Side-chain changes in a nanobody against a Mesorhizobium toxin

The target was a toxin from Mesorhizobium, possibly a single domain of it: MKRTVRFSPKANADLNGIWDYSLNQWGEERAEAYIRSIHSVITLIDRFPAIARNASDIRPGLLKYAVGSHVVYLRMNEQSIDVVRILHQQMDYPRHL

The starting binder was a nanobody, numbered sequentially along its chain: DVQLVESGGGLVQPGGSLRLSCAYSGSTFNIVAIDWYRQAPGKERELVAGIVFGIIGIADSTNYADSVKGRFTISRDSAKNTVYLQMNSLKPEDTAVYYCNADYWEGNTRYDYWGQGTQVTVSS

Structure prediction before any mutation:
Amino acid sequence: MKRTVRFSPKANADLNGIWDYSLNQWGEERAEAYIRSIHSVITLIDRFPAIARNASDIRPGLLKYAVGSHVVYLRMNEQSIDVVRILHQQMDYPRHL
Amino acid sequence: DVQLVESGGGLVQPGGSLRLSCAYSGSTFNIVAIDWYRQAPGKERELVAGIVFGIIGIADSTNYADSVKGRFTISRDSAKNTVYLQMNSLKPEDTAVYYCNADYWEGNTRYDYWGQGTQVTVSS
Repeated sequence: MKRTVRFSPKANADLNGIWDYSLNQWGEERAEAYIRSIHSVITLIDRFPAIARNASDIRPGLLKYAVGSHVVYLRMNEQSIDVVRILHQQMDYPRHL
Repeated sequence: DVQLVESGGGLVQPGGSLRLSCAYSGSTFNIVAIDWYRQAPGKERELVAGIVFGIIGIADSTNYADSVKGRFTISRDSAKNTVYLQMNSLKPEDTAVYYCNADYWEGNTRYDYWGQGTQVTVSS
């Protein structure tokens, strides 16, 4: 059974910001492909949980995975994936989490 | 807003082979993954094989149920909007209706789409 995927309010805002920036910088085709890559990474982690890297140094139980210029931060169990944030890799992530 | 059509099922003897096709159409850009499931009479639907569509810098990723590893191969032809399941060394316990399922994304939401199914019967 596939896990339920949920985005926090901040993660949803992150995704919207990535869309808006990408659309403005690269146009619709490339922006769509970039968002698709984020969807694919979440889907991959649902299939292969071991590919997610440990981010417990930031917060207990937190996982991460890099995609393009961003890092997806998430928690998961057998029933769900909770996307906590999607932050640019140059951000000081302790300050933004 | 996505349609999935399975084909290629039929009657085959033990040890034989079949190739199933899952043709997908509609808003195909939003499809991130295609999975094959099967359901035998009186049993629950079970995952057989899956493929997560590759993106720039990442190849397609495949996974298989233990019962079919080494016998079944999932692949896709993106130019034809089709995912295949090559089934070799078929056994009577592979008899089932085979369904393809699509992971479809809009924004922060993942949806499931299912085909109608194709029957595979492995019998002497």

All structures and changes in binding described here were computed, not measured.

The first variant, N101P/W105Y, altered two CDR3 residues. Asn101 had hydrogen-bonded to the toxin's Lys2, while Trp105 had packed against Val5, Phe7, His39 and Ile42 and hydrogen-bonded to Thr43. Predicted affinity decreased sharply. Pro101 made no stable contact, Tyr105 retained only His39, and the binder's Asp103 lost both salt bridges. The smaller ring may have underfilled the site, or proline may have distorted the loop.

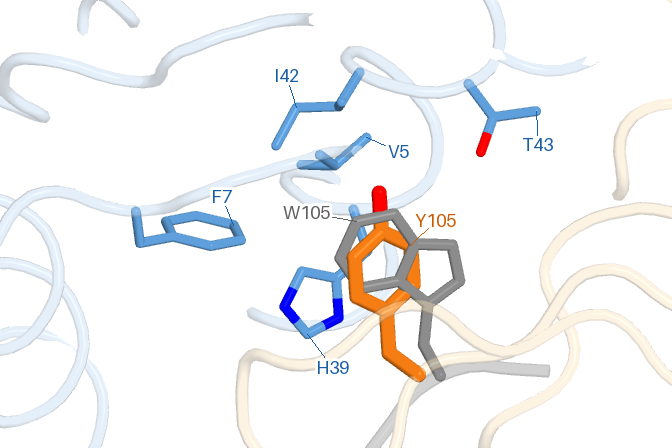
W105Y beside toxin Val5, Phe7, His39, Ile42 and Thr43, with the old side chain gray, the new one orange and the target's residues blue. Each close-up shows one of several predicted models, with close polar atoms joined by dashes; the text follows the consensus of the predictions, so the two can differ.

A33Y/N101S replaced Ala33 of CDR1, which grazed the toxin's Thr43 and Arg47, and Asn101, the partner of Lys2. A large predicted loss followed. Both new residues hydrogen-bonded to Lys2, and Tyr33 packed on Lys2 and Thr43, but CDR1 lost contacts with Arg36 and His39, suggesting that the bulky ring displaced it.

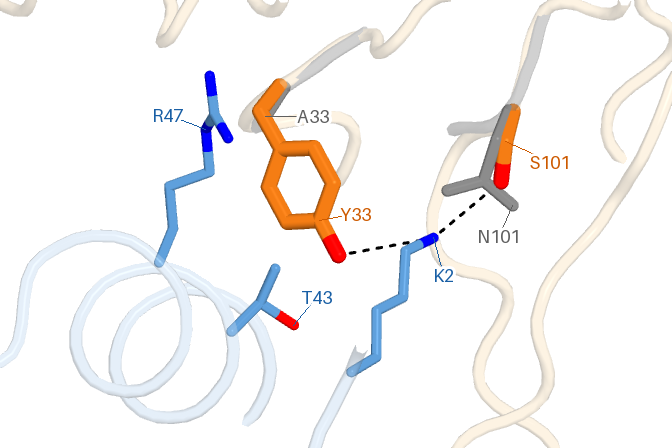
A33Y/N101S near toxin Lys2, Thr43 and Arg47, with the old binder superimposed on the new pose.

In I31W/I51Y, aromatics replaced CDR1 and CDR2 isoleucines that lay just within reach of the toxin's Arg36 and Arg47, respectively. Predicted affinity decreased. Neither ring found a substantial partner, and the binder's Val32 left Arg36, so the bulk probably disturbed the loops despite new CDR2 packing elsewhere.

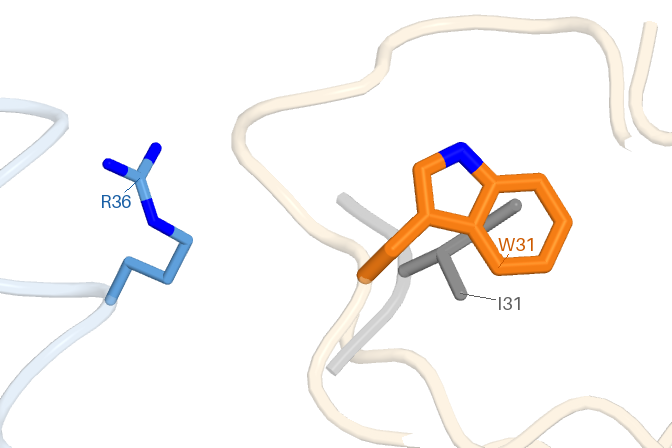
I31W beside toxin Arg36.

G54F/N108T changed Gly54 of CDR2, which had no lasting contact, and Asn108 of CDR3, which packed on the toxin's Phe7 and hydrogen-bonded to Asn12. Predicted affinity increased, and this became the working design. Thr108 packed on both residues, Phe54 brushed Ser40, and the binder's Phe53 gained a backbone hydrogen bond to Ser40. Threonine's methyl group may suit Phe7, or replacing glycine may have steadied CDR2.

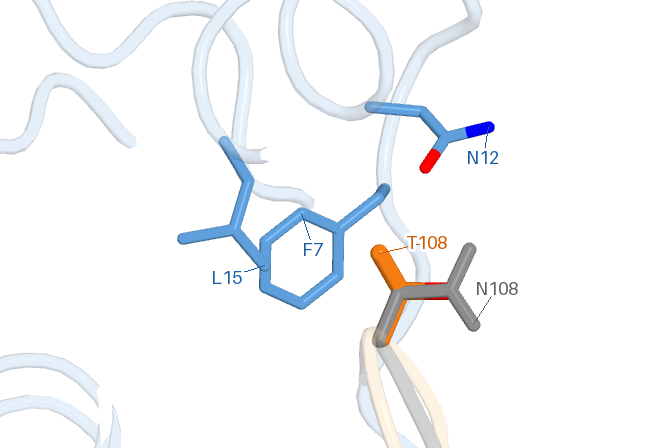
N108T with toxin Phe7, Asn12 and Leu15.

I56L/D103N altered Ile56, which rested on the toxin's Tyr34, and Asp103, which formed a salt bridge with Lys2. Predicted affinity was essentially unchanged, and the working design was retained. Leu56 made only glancing contacts, while Asn103 hydrogen-bonded to Lys2, apparently an adequate substitute for the charge pair.

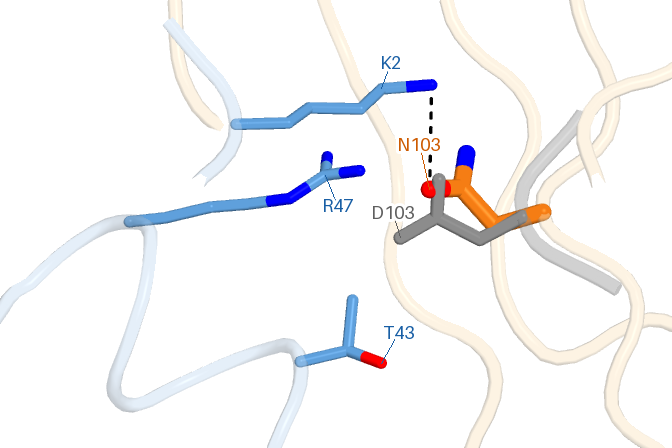
D103N with toxin Lys2, Thr43 and Arg47.

W105A/G107F removed the indole lying across the toxin's Val5, Phe7, His39 and Ile42 and enlarged Gly107, whose backbone bonded to His39. The result was a predicted loss. Phe107 kept that bond and reached Leu15 and Asn16, but Ala105 touched only His39. The new packing probably could not repay the vacated hydrophobic surface.

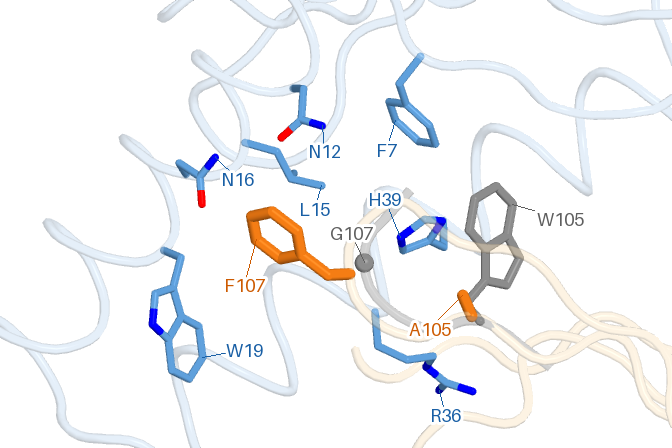
W105A/G107F among toxin residues including Phe7, Leu15, Asn16 and His39.

F53M/I56L changed two CDR2 residues, Phe53, bonded through its backbone to the toxin's Ser40, and Ile56, lying against Tyr34. Predicted affinity held steady. The backbone of Met53 bonded to Arg36 instead and Leu56 packed on Ala33, seemingly an even exchange.

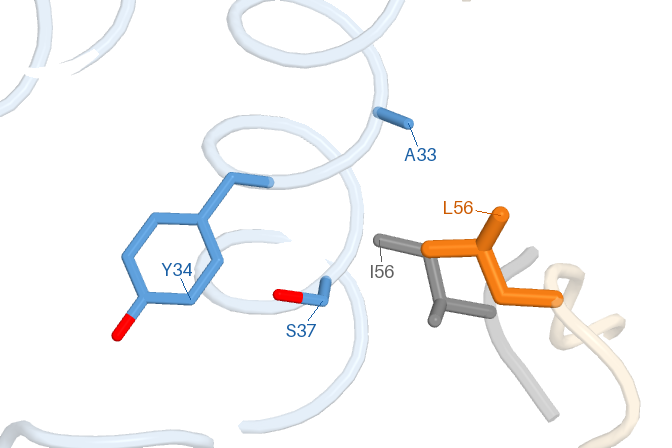
I56L near toxin Ala33, Tyr34 and Ser37.

N30I/I56L paired the same change at the Tyr34 contact with replacement of Asn30, a CDR1 residue skimming the toxin's Arg36. No appreciable difference was predicted. Ile30 found no partner and Leu56 only grazed Tyr34 and Ser37, suggesting that both side chains were peripheral.

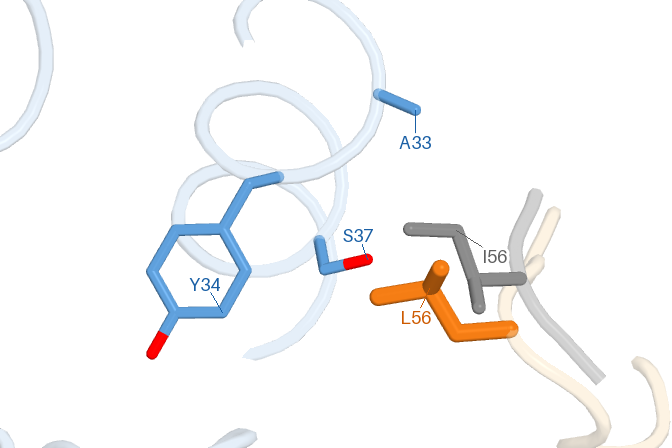
I56L with toxin Ala33, Tyr34 and Ser37.

A33K/G107D placed charges at Ala33, close to the toxin's Thr43 and Arg47, and Gly107, bonded to His39. The predicted loss was large. No reliable pose emerged, so repulsion between Lys33 and Arg47, or the cost of burying Asp107, remained conjecture.

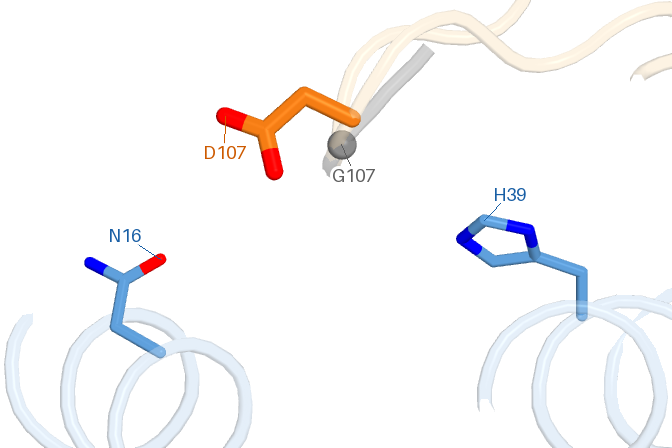
G107D near toxin Asn16 and His39, with the variant superimposed on the earlier design's pose.

D103N/R110G removed Asp103's salt bridge to the toxin's Lys2 and changed Arg110 of CDR3, which paired with Asp46 and hydrogen-bonded to the Arg3 backbone. Predicted affinity fell. Asn103 packed on Thr43, while Gly110 made no steady contact. Since D103N had been tolerated earlier, losing the arginine was the likelier cause.

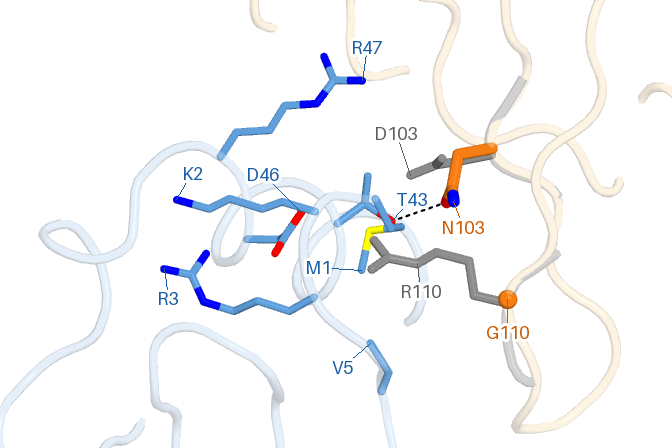
D103N/R110G with toxin residues including Lys2, Arg3, Thr43 and Asp46.

V32T/W105T put threonine in place of Val32, which packed on the toxin's Arg36, Ser40 and Thr43, and of Trp105 in its hydrophobic site. A steep decrease in affinity was predicted. Thr32 stayed on the helix and added a hydrogen bond to Thr43, but Thr105 reached only His39, probably being too short to cover the site.

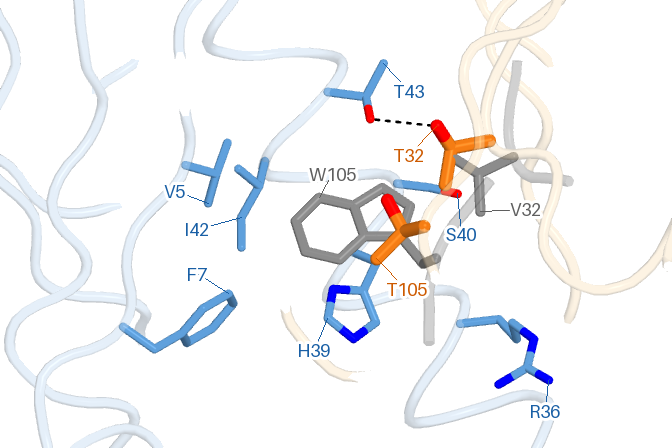
V32T/W105T with toxin residues including Val5, Phe7, His39 and Thr43.

D35I/W105Q changed Asp35 of CDR1, salt-bridged to the toxin's Arg47, and Trp105, packed against Val5, Phe7, His39 and Ile42. Predicted affinity dropped heavily. The complex could not be modelled with confidence, although a polar, flexible glutamine would be expected to replace the indole poorly.

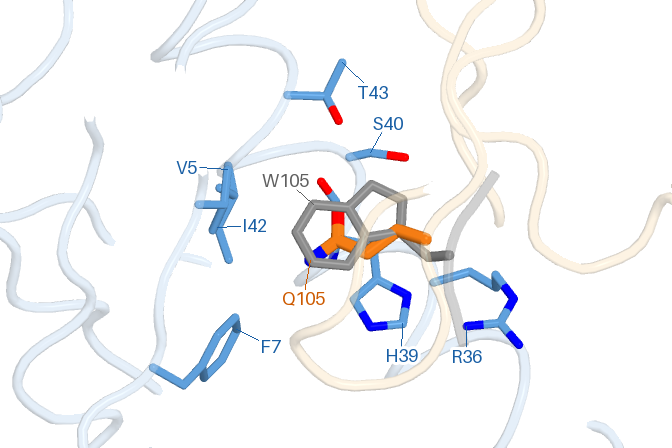
W105Q near toxin Val5, Phe7, His39 and Ile42, with the variant superimposed on the earlier design's pose.

G50L/W105F enlarged Gly50 of CDR2, at the edge of the toxin's Arg47, and substituted another aromatic at the Trp105 site. This gave a predicted loss. Leu50 packed on Arg47 and Phe48, and Phe105 kept Val5, His39 and Ile42. It missed Phe7 and could not hydrogen-bond to Thr43, which may explain the decrease.

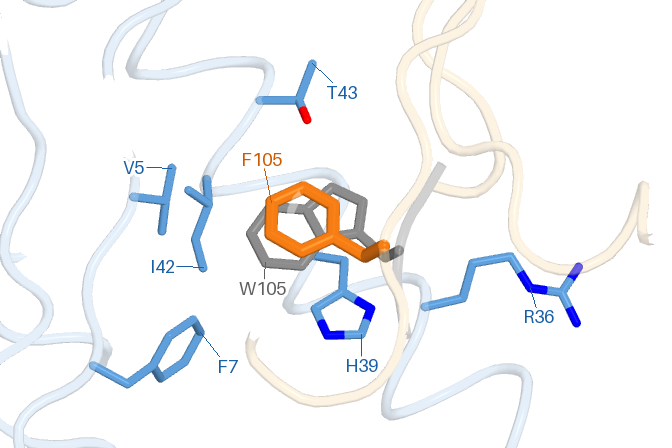
W105F with toxin residues including Val5, Phe7, Ile42 and Thr43.

D35G/I51V shortened Asp35, the charge partner of the toxin's Arg47, and Ile51, which scarcely met that residue. Predicted affinity stayed about level. Both replacements merely brushed Arg47, so the salt bridge appeared dispensable, pointing toward W105Q or the isoleucine itself in the earlier D35I/W105Q loss.

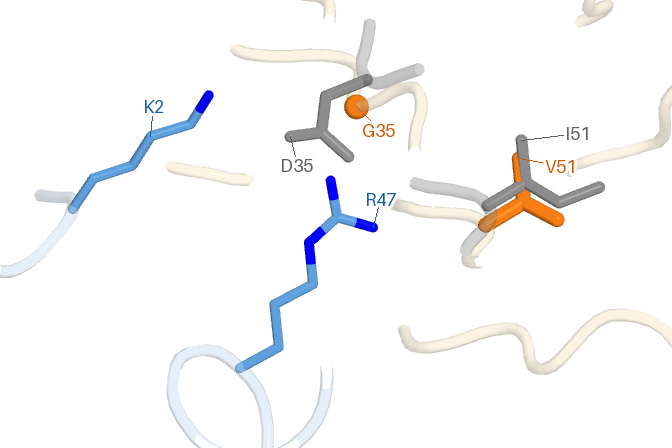
D35G/I51V near toxin Lys2 and Arg47.

N30G/F53M altered Asn30, in marginal contact with the toxin's Arg36, and Phe53, whose backbone bonded to Ser40. A gain was predicted, and the variant became the working design. Gly30 made no stable contact and Met53 kept the bond, while the binder's Thr28 and Ile31 gained backbone hydrogen bonds to Arg36 and Ile55 packed on Ser40. As F53M had earlier appeared neutral, glycine may have let CDR1 settle around Arg36, though its effect was not isolated.

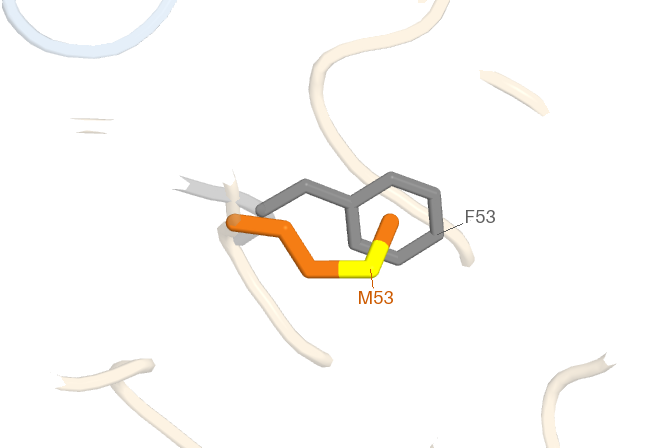
F53M, with no toxin residue close enough to be drawn.

I31V/I55P changed Ile31, bonded through its backbone to the toxin's Arg36, and Ile55, packed on Ser40, Val41 and Leu44. The prediction showed little change. Val31 lost the bond and Pro55 moved to Ala33 and Ser37, with new packing by the binder's Val32 and Phe54 perhaps compensating.

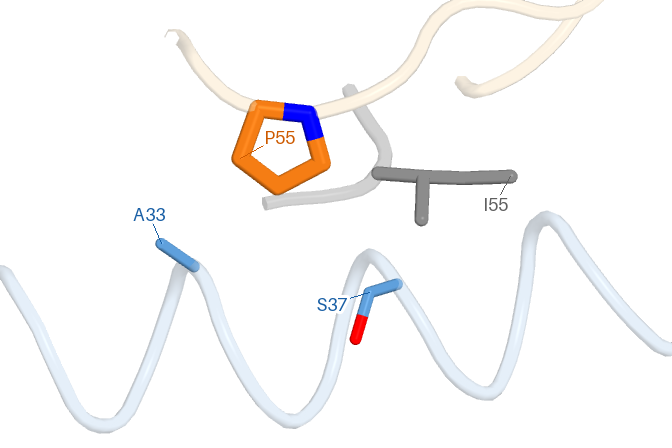
I55P near toxin Ala33 and Ser37, with the old binder superimposed on the new pose.

M53L/W105H replaced Met53, with its backbone bond to the toxin's Ser40, and Trp105, which combined packing with a bond to Thr43. Predicted affinity declined. Both hydrogen bonds survived, but His105 no longer reached Val5 or Phe7, suggesting that the indole's breadth mattered beyond its donor group.

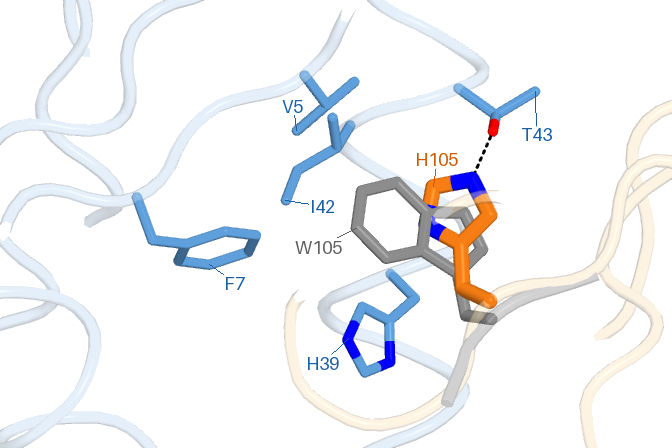
W105H with toxin Val5, Phe7, His39, Ile42 and Thr43.

F54Y/I55V made conservative changes to Phe54, now lying on the toxin's Arg36, and Ile55, on Ser40, Val41 and Leu44. Neither a gain nor a loss was predicted. Tyr54 stayed on Arg36 and added a backbone bond to Ser37, possibly offsetting Val55's lost contact with Leu44.

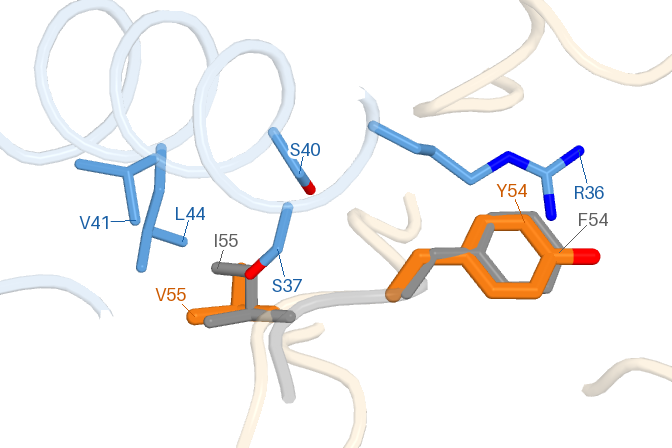
F54Y/I55V with toxin Arg36, Ser37, Ser40, Val41 and Leu44.

V52F/R110Q changed Val52 of CDR2, packed on the toxin's Thr43, Leu44 and Arg47, and Arg110, which engaged Lys2, Arg3, Val5 and Asp46. Predicted affinity decreased greatly. Phe52 kept the same partners, whereas Gln110 made only faint contacts and lost the Asp46 salt bridge. This again implicated the arginine, although crowding by Phe52 may have contributed.

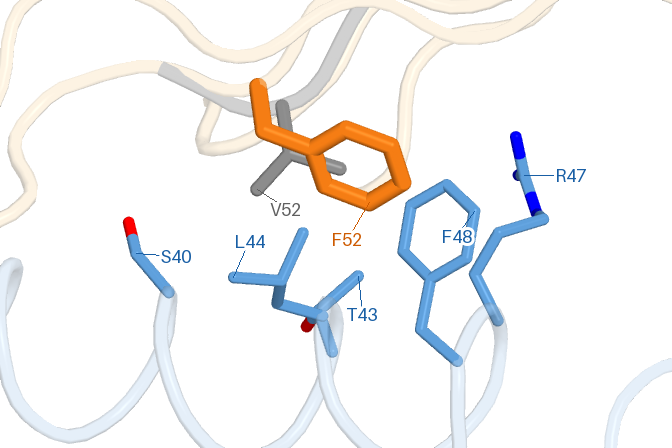
V52F with toxin Ser40, Thr43, Leu44, Arg47 and Phe48.

The best design carried N30G/F53M/G54F/N108T, with a confidently modelled interface and higher predicted affinity than the starting nanobody: DVQLVESGGGLVQPGGSLRLSCAYSGSTFGIVAIDWYRQAPGKERELVAGIVMFIIGIADSTNYADSVKGRFTISRDSAKNTVYLQMNSLKPEDTAVYYCNADYWEGTTRYDYWGQGTQVTVSS

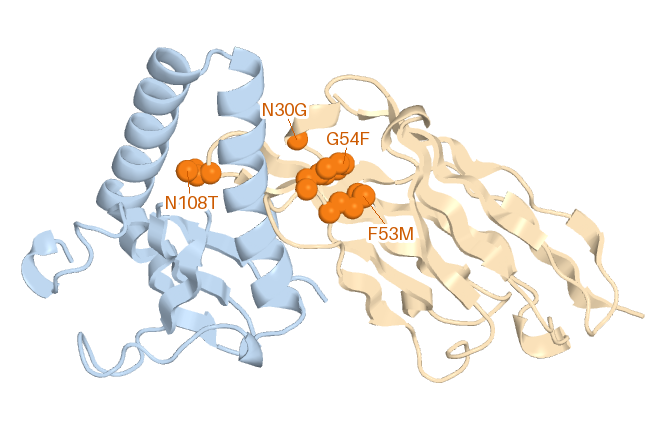
The final complex, with the toxin pale blue, the binder pale orange and side chains differing from the start as orange spheres.

The predictions favored a binder anchored by CDR3. Tryptophan at 105 covered the toxin's Val5, Phe7, His39 and Ile42 while bonding to Thr43, and arginine at 110 linked Asp46 with the Arg3 backbone. Every variant replacing either showed a predicted loss, although each carried a second change. Along the toxin's helix, the favored design used compact hydrophobic residues at 32 and 52 and backbone hydrogen bonds to Arg36 and Ser40. Glycine at 30 with methionine at 53, and phenylalanine at 54 with threonine at 108, were favored as pairs.

Positions 55 and 56 tolerated other nonpolar residues, and the charges at 35 and 103 each appeared dispensable. The predictions argued, less certainly, against bulky or charged replacements at 33 and 107, aromatics at 31, 51 and 52, and replacing Asn101. New contacts elsewhere never made up for giving up the tryptophan or the arginine.